The target is an aspartate-semialdehyde dehydrogenase from an unclassified Erythrobacter, and the sequence here may be only one domain of it: MATVAALGLALAACQPSDDPSAKESGAAQTDTGEAPEADAVTLRGDGLAAGAESFYFGAGRSEVEAGVTSALGEPTERGDNAECGAGPVQFTIYPGDLHLNFQDGKLVGWLVQDGNSSPTIRTAQGVGIGTPAQDAAARIDAKPVEGSTLDGEFAAAGDIGGFFRQAGGAKRVTGLYAGTNCFAR
The binder is a nanobody, a single antibody domain that reaches its target through three loops, CDR1, CDR2 and CDR3, and it starts as: QVQLQESGGGLVQAGGSLRLSCTASGRTSGIFRYGWFRQAPGKEREFVATVSRFTDKTDYADSVKGRFTISRDNAKNTVYLQMNSLKPEDTAVYYCAARLFLGSGPSDYYDYWGQGTQVTVSS

This is the structural model for those sequences.
Amino acid sequence: MATVAALGLALAACQPSDDPSAKESGAAQTDTGEAPEADAVTLRGDGLAAGAESFYFGAGRSEVEAGVTSALGEPTERGDNAECGAGPVQFTIYPGDLHLNFQDGKLVGWLVQDGNSSPTIRTAQGVGIGTPAQDAAARIDAKPVEGSTLDGEFAAAGDIGGFFRQAGGAKRVTGLYAGTNCFAR
Amino acid sequence: QVQLQESGGGLVQAGGSLRLSCTASGRTSGIFRYGWFRQAPGKEREFVATVSRFTDKTDYADSVKGRFTISRDNAKNTVYLQMNSLKPEDTAVYYCAARLFLGSGPSDYYDYWGQGTQVTVSS
């Protein structure tokens, strides 16, 4: 009589890990569709979300600023750029170096550029400032723009653009943008 | 591309004043912010002052607050650093820098740099 050794593996016991953001931010799409954090901005090619509230390009400045202020805190700077190649632009800058661009009282573009990463300002796929170039390529299909006059420029899925630069010995995302911006091309 | 050219450095006695200038040329419409930095012998480059190209927002290193004033004249594409009450510790090569609407990472948000101008403050 052959005795079969039963391998009793308990599949249960996923101990909660307090290993923090790296797994959850870097893990392949395990958190799709969950509610956005109230203090987060999700970057999109057609606008952005502040917490759970979505704003498309064309949204009123007052509403956009109220939502982003609620998520990120008070703006650090407001001004006007009359020299913008896309016509006059009013801008508001938030903590995390998120720039919002307005024309005629309506959101027309955004730009984020900061030497420090901000974990609360990122695309739905988790791409933000400091993301390694290979991760941006994998997550948002970031591809270099050949012939660009802007150093390191890439184009990504969903009409998001950005910039790669060497930082800390590796090529990383140092800027993300969508819509109308005032780059000198 | 932006080119930056500093001028106005030199030798000055402690307590004296100097005014540095930096003229930007090339595709200057993309400049968002100007900055001044300095590097003393044997030290790392350090931040001195910054000014927005579009607002009057400025910031200063603690070591120069109250003595140095940054300003700009957009019609001339020029940024200035007025340095008063100079101390021997202010001796350094001073660099002008320009930040475009896009950051360049850990180099304190500046994309273009001048060649520098020497400031020497004697006792």
């Amino acid at each position: 009589m052959a005795t079969v050794a039963a391998l009793g593996l308990a599949l249960a016991a996923c101990q909660p890990s307090d290993d923090p953001s790296a797994k959850e931010s870097g893990a392949a799409q395990t958190d799709t569709g969950e509610a956005p954090e109230a203090d987060a901005v999700t970057l999109r090619g057609d606008g952005l979300a502040a917490g759970a509230e979505s704003f498309y390009f064309g949204a009123g400045r007052s509403e956009v600023e109220a939502g982003v202020t609620s998520a990120l805190g008070e703006p650090t700077e407001r001004g006007d750029n009359a020299e913008c190649g896309a016509g006059p632009v009013q801008f508001t800058i938030y903590p995390g170096d998120l720039h919002l661009n307005f024309q005629d009282g309506k959101l027309v573009g955004w730009l984020v550029q900061d030497g420090n990463s901000s974990p609360t300002i990122r695309t739905a796929q988790g791409v933000g400032i400091g993301t390694p170039a290979q991760d941006a390529a994998a997550r948002i299909d970031a591809k270099p723009v050949e012939g660009s006059t802007l150093d390191g420029e890439f184009a990504a899925a969903g009409d998001i653009g950005g910039f790669f630069r060497q930082a800390g010995g590796a090529k990383r995302v140092t800027g993300l943008y969508a819509g109308t911006n005032c780059f000198a091309r | 591309q932006v080119q930056l050219q500093e001028s106005g450095g030199g030798l000055v006695q402690a307590g004296g004043s100097l005014r540095l200038s930096c003229t930007a040329s090339g595709r200057t419409s993309g400049i968002f912010r100007y900055g001044w930095f300095r590097q003393a012998p044997g030290k790392e480059r350090e931040f001195v002052a910054t000014v927005s190209r579009f607002t009057d927002k400025t910031d200063y290193a603690d070591s120069v607050k109250g003595r140095f004033t940054i300003s700009r004249d957009n019609a001339k594409n020029t940024v200035y650093l007025q340095m008063n009450s100079l101390k021997p510790e202010d001796t350094a090569v001073y660099y002008c820098a320009a930040r475009l609407f896009l950051g360049s990472g850990p180099s304190d948000y500046y994309d273009y740099w001048g060649q520098g101008t020497q400031v020497t403050v004697s006792s």

Both chains are numbered sequentially from their first residue. Every structure and every outcome discussed here is computed by a model, and none is measured at the bench.

Look first at the site. On the target, strands carry Glu77, Asp80, Asn81, Phe91, Ile93, Asp97, His99, Leu111, Gln113, Phe163 and Arg165, while loops add Glu83, Asp114 and Phe183. So acidic residues sit close to greasy and aromatic ones. In the starting model, the binder's CDR1 and CDR2 take the acidic side: Arg33 forms a salt bridge with Glu77, Arg53 forms one with Glu83, and Ser52 and Thr55 hydrogen-bond to Glu77. Phe32 and Phe54 pack on Phe91. CDR3 brings Arg99 to Asp97, Leu102 to Phe163 and Phe183, and backbone hydrogen bonds from Phe101 and Gly103 to Gln113.

Begin in CDR2. Tag the serine 52 to leucine mutant with one of: better, worse, tie.

Result: Worse, the model predicts. Ser52 hydrogen-bonds to the target's Glu77, and leucine has no polar group with which to replace that bond. The model does not place Leu52 with any confidence, so its new surroundings stay unknown. The starting design remains the running best.

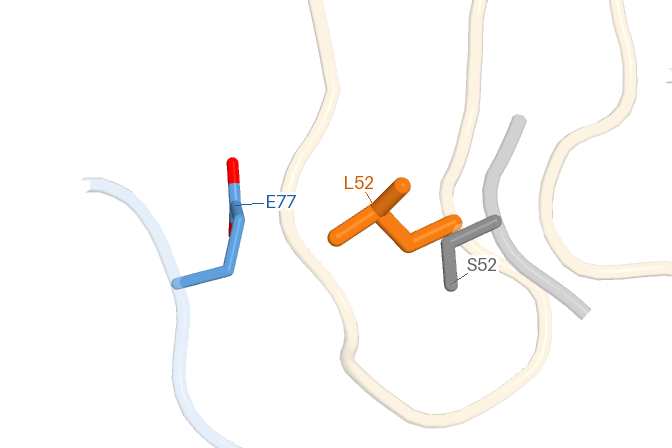
Serine 52 to leucine, with the old side chain gray, the new one orange and the target's Glu77 blue. Only one of the repeated predictions is pictured each time, with dashes for its possible hydrogen bonds; the description keeps to bonds found in a majority of the models.

Now two edits at once: phenylalanine 32 to leucine in CDR1 and proline 106 to tryptophan in CDR3. Does the mutant lose affinity for the target?

Result: No, predicted affinity is about the same. Leu32 keeps only Ile93, where Phe32 also packed on Phe91 and His99. Trp106 meets Gly115, Ala167 and Thr174, where Pro106 had no steady contact. Perhaps the gain offsets the loss, but the pair cannot say. The running best does not change.

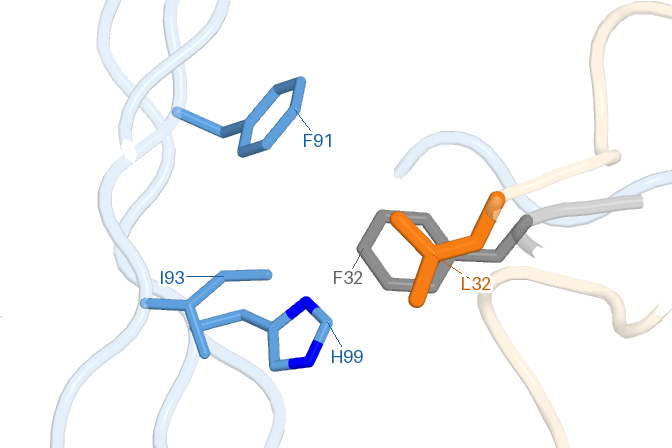
Phenylalanine 32 to leucine, beside the target's Phe91, Ile93 and His99.

Predict the direction in which three edits together shift affinity: phenylalanine 32 to serine, phenylalanine 101 to alanine, and aspartate 111 to proline, the last two in CDR3.

Result: Downward; affinity is expected to drop. Phe32 packs on Phe91, Ile93 and His99, and small, polar serine offers little to such neighbors. Phe101's backbone bond to Gln113 is no longer seen with confidence, and Asp111 had no steady contact to lose. The three are not separated, so the blame is shared. The starting design stands.

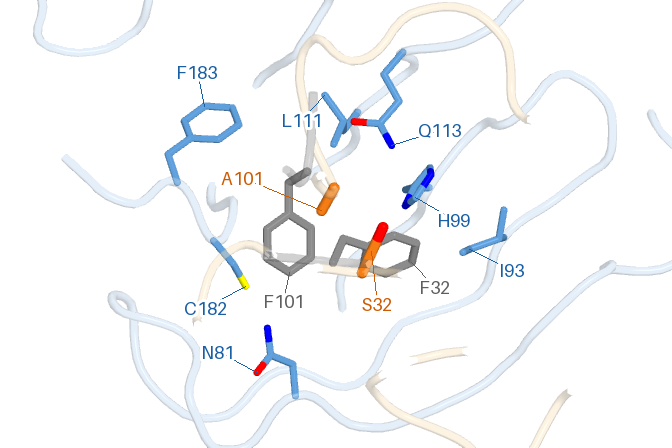
Phenylalanine 101 to alanine and phenylalanine 32 to serine, near the target's Ile93, His99, Leu111, Gln113 and Phe183.

Does glycine 105 to serine, in CDR3, improve complementarity at the interface?

Result: Yes, binding is predicted to improve. The contacts explain little of it. Ser105 only grazes Asp114 and Arg165, much as Gly105 grazed Gly115. The one clear gain is nearby, where Phe101 now packs on Leu111. This mutant becomes the running best, so Ser105 is carried forward.

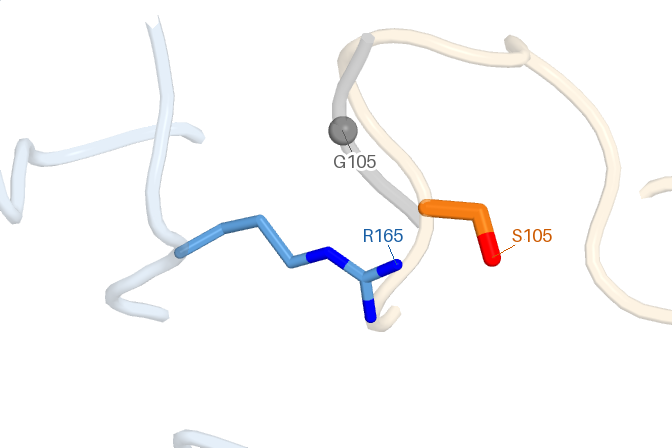
Glycine 105 to serine, near the target's Arg165.

Next, threonine 28 to isoleucine in CDR1 comes with leucine 102 to proline in CDR3. Better, worse, or tie?

Result: Better, by the model's reckoning. Residue 28 has no steady contact before or after. Leu102 packed on Leu111, Phe163 and Phe183; Pro102 packs on His99 and Leu111. The pose shifts, and Phe101 now reaches Gln113 and Phe163. One aromatic side chain may be filling space that another residue left, though neither edit can be credited alone. Both enter the running best.

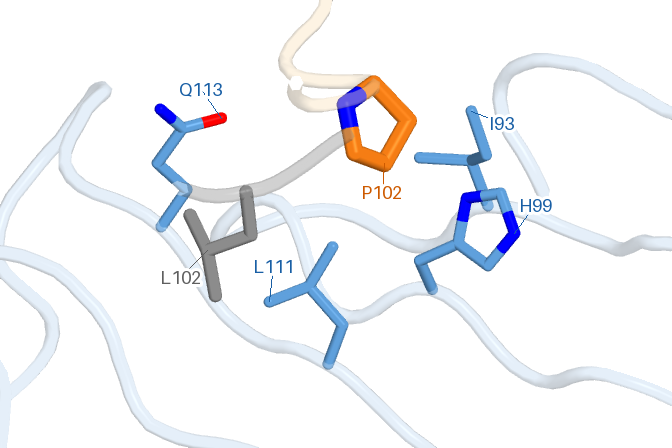
Leucine 102 to proline, near the target's His99, Leu111 and Gln113.

Does the phenylalanine 54 to tyrosine mutant, in CDR2, lose affinity for the target?

Result: Yes, some affinity is predicted to be lost. That may surprise you, because Tyr54 still packs on Asn81 and Phe91 and adds a hydrogen bond to Asn81. The pose shifts as well: Phe101 gives up Gln113, Phe163 and Phe183, while Pro102 picks up the two phenylalanines. These contacts do not settle why the mutant ranks lower. Phe54 stays in the running best.

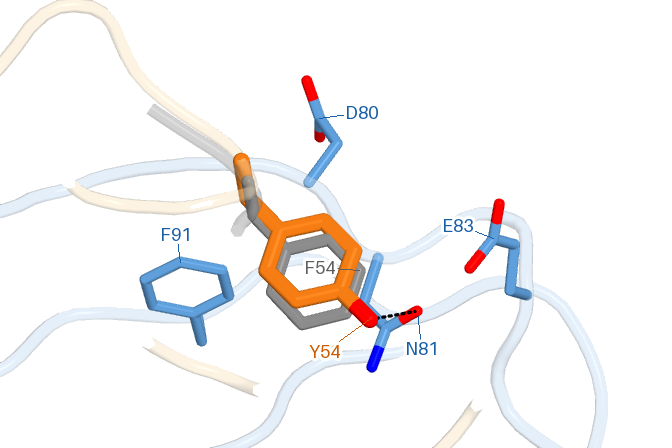
Phenylalanine 54 to tyrosine, beside the target's Asp80, Asn81, Glu83 and Phe91.

Predict the direction in which phenylalanine 101 to histidine shifts affinity.

Result: Downward, and far; a large drop is predicted. In the running best, Phe101 packs on Leu111, Gln113, Phe163 and Phe183. Histidine is smaller and more polar, which probably suits these mostly greasy neighbors poorly, and the model cannot place it with confidence. The edit is dropped.

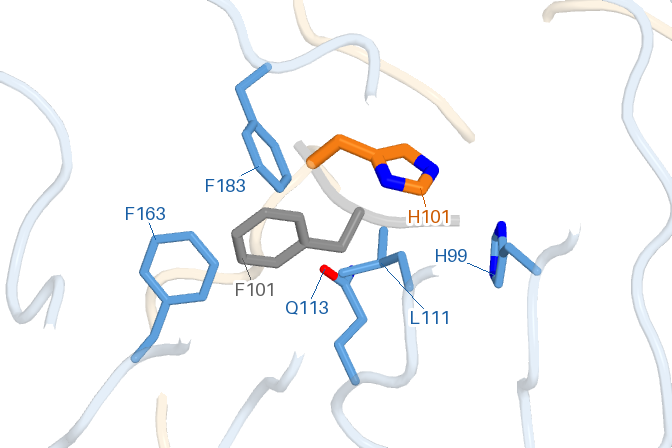
Phenylalanine 101 to histidine, among the target's His99, Leu111, Gln113, Phe163 and Phe183.

Does a triple CDR3 edit improve complementarity: arginine 99 to serine, phenylalanine 101 to aspartate, and serine 105 to alanine?

Result: No, binding is predicted to be far worse. Arg99 hydrogen-bonds to Gln113 in the running best, Phe101 packs on Leu111, Phe163 and Phe183, and Ser105 makes only glancing contact. None of the replacements is placed with confidence. A likely reason is that aspartate puts a negative charge where an aromatic ring had greasy company, but the other two edits may contribute. The running best is kept.

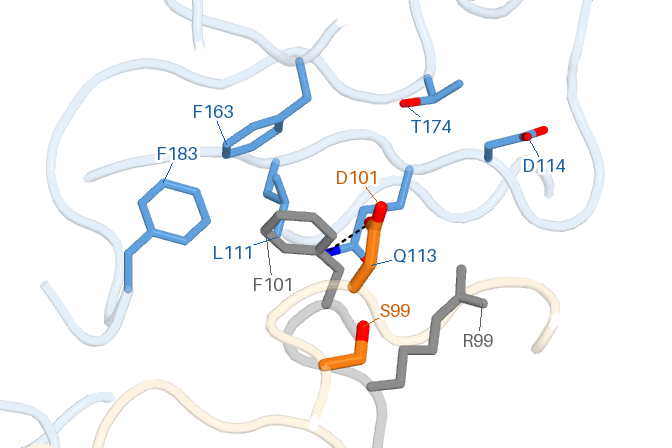
Phenylalanine 101 to aspartate and arginine 99 to serine, near the target's Leu111, Gln113, Phe163 and Phe183.

Tag this mutant better, worse, or tie: serine 29 to asparagine and arginine 33 to valine in CDR1, with tyrosine 109 to leucine in CDR3.

Result: Worse, as predicted by the model. Residue 29 lightly touches Glu83 and Ala184 either way. Val33 cannot form the salt bridge that Arg33 made with Glu77, since it has no charge. Leu109 merely brushes Gly115, where Tyr109 packed on Asp114 and Arg165. Either loss could matter, and they are not separated. Nothing is carried forward.

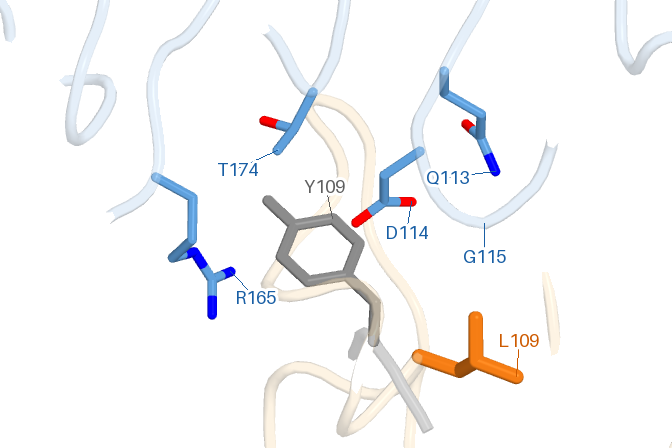
Tyrosine 109 to leucine, near the target's Asp114, Gly115 and Arg165.

Back to CDR2. Does phenylalanine 54 to valine lose affinity for the target?

Result: Yes, a great deal of affinity is predicted to be lost. Phe54 packs on Asn81 and Phe91. Valine is smaller and has no aromatic ring, so it probably covers too little of that surface, and its position is uncertain in the model. Phe54 remains.

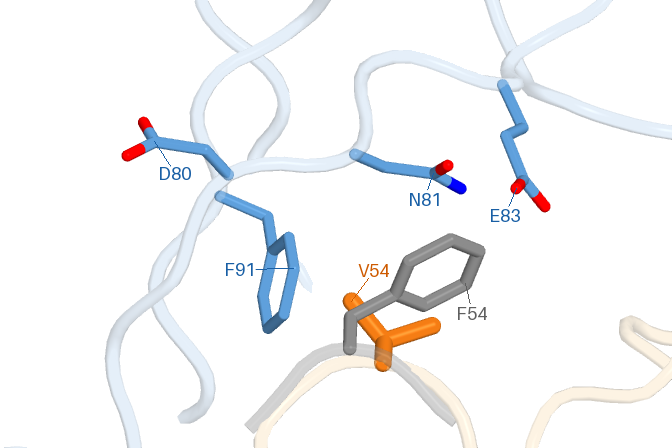
Phenylalanine 54 to valine, beside the target's Asp80, Asn81, Glu83 and Phe91.

Predict the direction in which threonine 55 to isoleucine, also in CDR2, shifts affinity.

Result: Downward again, with a large drop predicted. Thr55 both hydrogen-bonds to Glu77 and packs on it. Isoleucine is similar in size but has no hydroxyl, so the likely cost is a lost polar partner for a charged residue. Thr55 stays.

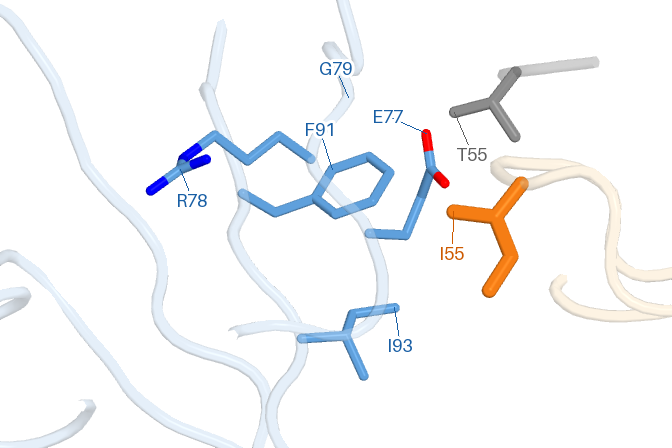
Threonine 55 to isoleucine, near the target's Glu77, Arg78 and Phe91.

Same position, different edit: does threonine 55 to serine improve complementarity at the interface?

Result: Yes, predicted binding improves. Ser55 keeps both the hydrogen bond to Glu77 and the packing, consistent with a need for the hydroxyl here. The pose shifts too: Phe54 gains a backbone-to-backbone hydrogen bond with Asp80, and Pro102 moves onto Phe163 and Phe183 as Phe101 leaves Gln113 and Phe163. Ser55 joins the running best.

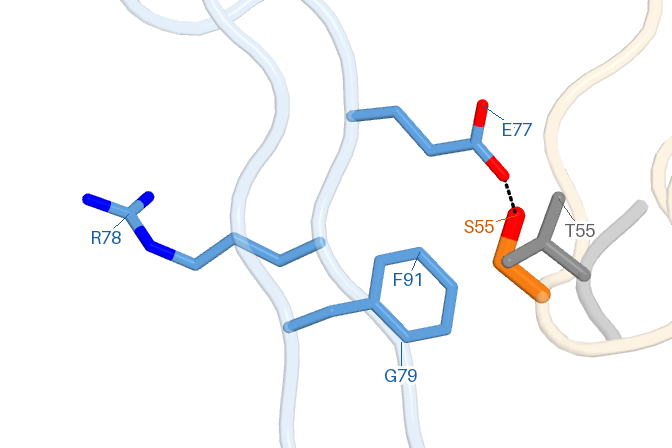
Threonine 55 to serine, near the target's Glu77, Arg78 and Phe91.

Better, worse, or tie: lysine 57 to asparagine in CDR2, together with phenylalanine 101 to asparagine and serine 104 to aspartate in CDR3?

Result: Worse, and by a wide margin in the prediction. Asn57 still packs on Glu77 and even hydrogen-bonds to the backbone of Thr76. Asn101, however, swaps packing on His99 and Leu111 for Phe183, and Asp104 only grazes the target. The backbone bonds from Phe54 to Asp80 and Gly103 to Gln113 also vanish. Losing the aromatic ring at 101 is a plausible part of this, but it is not isolated. The running best holds.

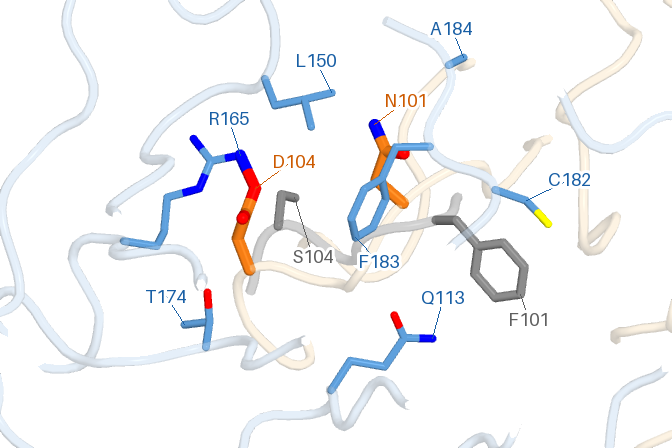
Phenylalanine 101 to asparagine and serine 104 to aspartate, near the target's Gln113, Arg165 and Phe183.

Does the mutant with proline 102 to phenylalanine and glycine 103 to leucine lose affinity for the target?

Result: No, affinity is predicted to be about the same. Phe102 packs on Leu150 and Phe163, where Pro102 had Phe163 and Phe183. Leu103 keeps the backbone hydrogen bond to Gln113 and adds packing on it. Greasy contact is largely traded for greasy contact, which may be why little changes. Neither edit is carried forward.

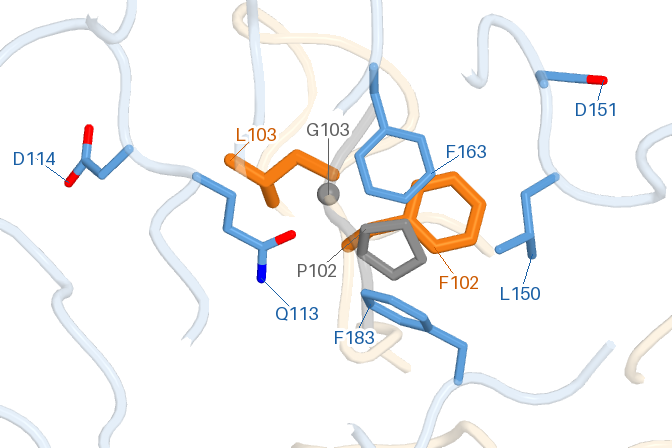
Proline 102 to phenylalanine and glycine 103 to leucine, near the target's Gln113, Leu150, Phe163 and Phe183.

Predict the direction in which lysine 57 to tyrosine shifts affinity.

Result: Neither direction; affinity is likely about unchanged. Tyr57 packs on Glu77 just as Lys57 does. Elsewhere the pose shifts, costing the salt bridge between Arg99 and Asp97 while Pro102 gains His99 and Leu111. Those changes may roughly cancel. Lys57 stays in the running best.

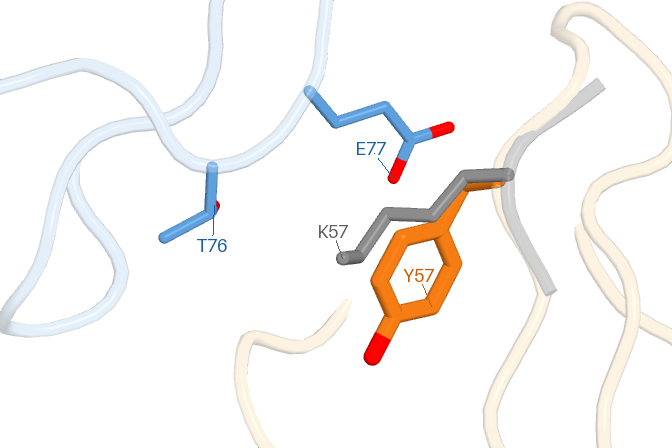
Lysine 57 to tyrosine, beside the target's Thr76 and Glu77.

Does this trio improve complementarity: arginine 33 to asparagine in CDR1, with phenylalanine 101 to tyrosine and proline 106 to glycine in CDR3?

Result: Yes, binding is predicted to improve. Two contacts go: Arg33's salt bridge with Glu77 and Pro106's packing on Asp114. Tyr101 keeps His99 and Leu111, adds packing on Asn181, Cys182 and Phe183, and hydrogen-bonds to Asn101 and Asn181. Tyrosine, both aromatic and polar, plausibly suits this mixed pocket, but the three edits were never separated. All three enter the running best.

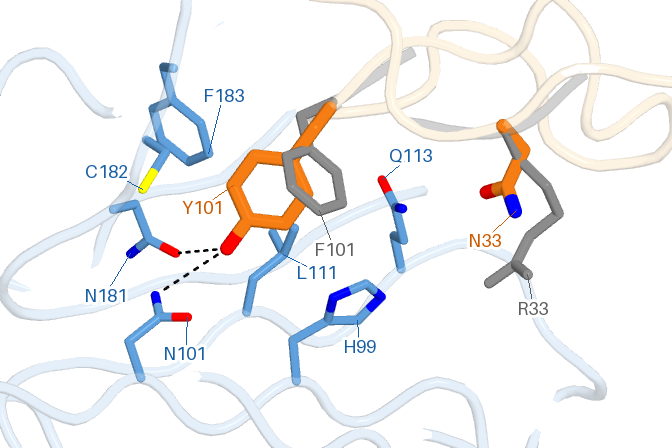
Phenylalanine 101 to tyrosine and arginine 33 to asparagine, near the target's His99, Asn101, Leu111, Asn181 and Phe183.

Tag the serine 104 to aspartate mutant, in CDR3: better, worse, or tie?

Result: Worse, the model predicts, even though Asp104 keeps the backbone hydrogen bond to Arg165 and adds a salt bridge to it. The contacts do not explain the drop. One possibility is that a new negative charge sits poorly on a site with so many acidic residues. Ser104 stays.

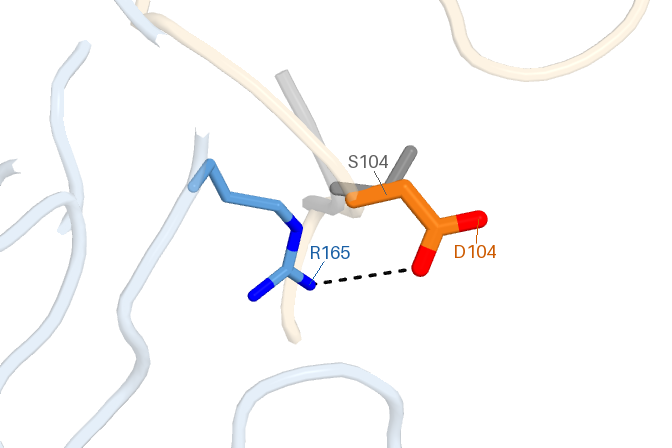
Serine 104 to aspartate, beside the target's Arg165.

The overall best is therefore the mutant that brought in Asn33, Tyr101 and Gly106, on top of Ile28, Ser55, Pro102 and Ser105. It is predicted to bind far better than the starting design, and its sequence is: QVQLQESGGGLVQAGGSLRLSCTASGRISGIFNYGWFRQAPGKEREFVATVSRFSDKTDYADSVKGRFTISRDNAKNTVYLQMNSLKPEDTAVYYCAARLYPGSSGSDYYDYWGQGTQVTVSS

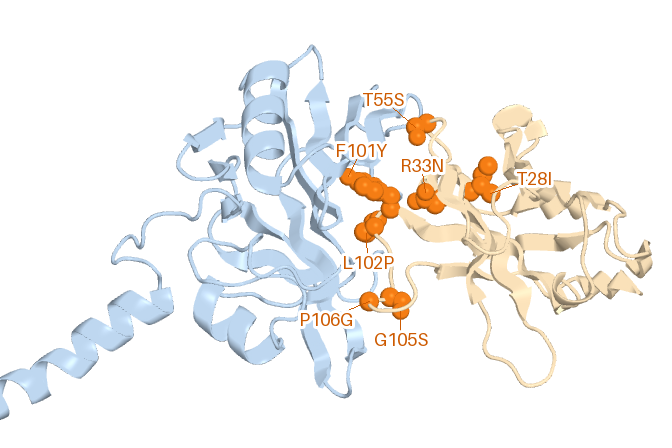
The whole final complex, with the target pale blue, the binder pale orange, and the side chains that differ from the start as orange spheres.

So what does this target want from a binder, as far as the predictions go? At Glu77, they favor small hydroxyl side chains: serine at 52, and serine over threonine at 55. Greasy replacements at either position are predicted to hurt. Position 57 looks more forgiving, since lysine and tyrosine rank alike there. The salt bridge from Arg33 seems dispensable in the final setting, though it was only ever changed alongside other edits.

At Phe91, the predictions favor phenylalanine at 54, with tyrosine worse and valine far worse. Position 32 also packs there; leucine came through in one pair and serine sat in a losing trio, so that preference is less certain.

In CDR3, position 101 wants a large aromatic side chain against His99, Leu111 and Phe183. Tyrosine appears in the best design, while histidine alone is far worse, and alanine, aspartate and asparagine all appear in losing combinations. Position 102 accepts proline or phenylalanine against Phe163. Keep Arg99 near Asp97 as a sensible default, though its own value was never isolated. Avoid aspartate at 104: it loses alone and in combination, even with Arg165 in reach. More broadly, a new contact is not a guarantee, because several mutants here gain one and still rank lower.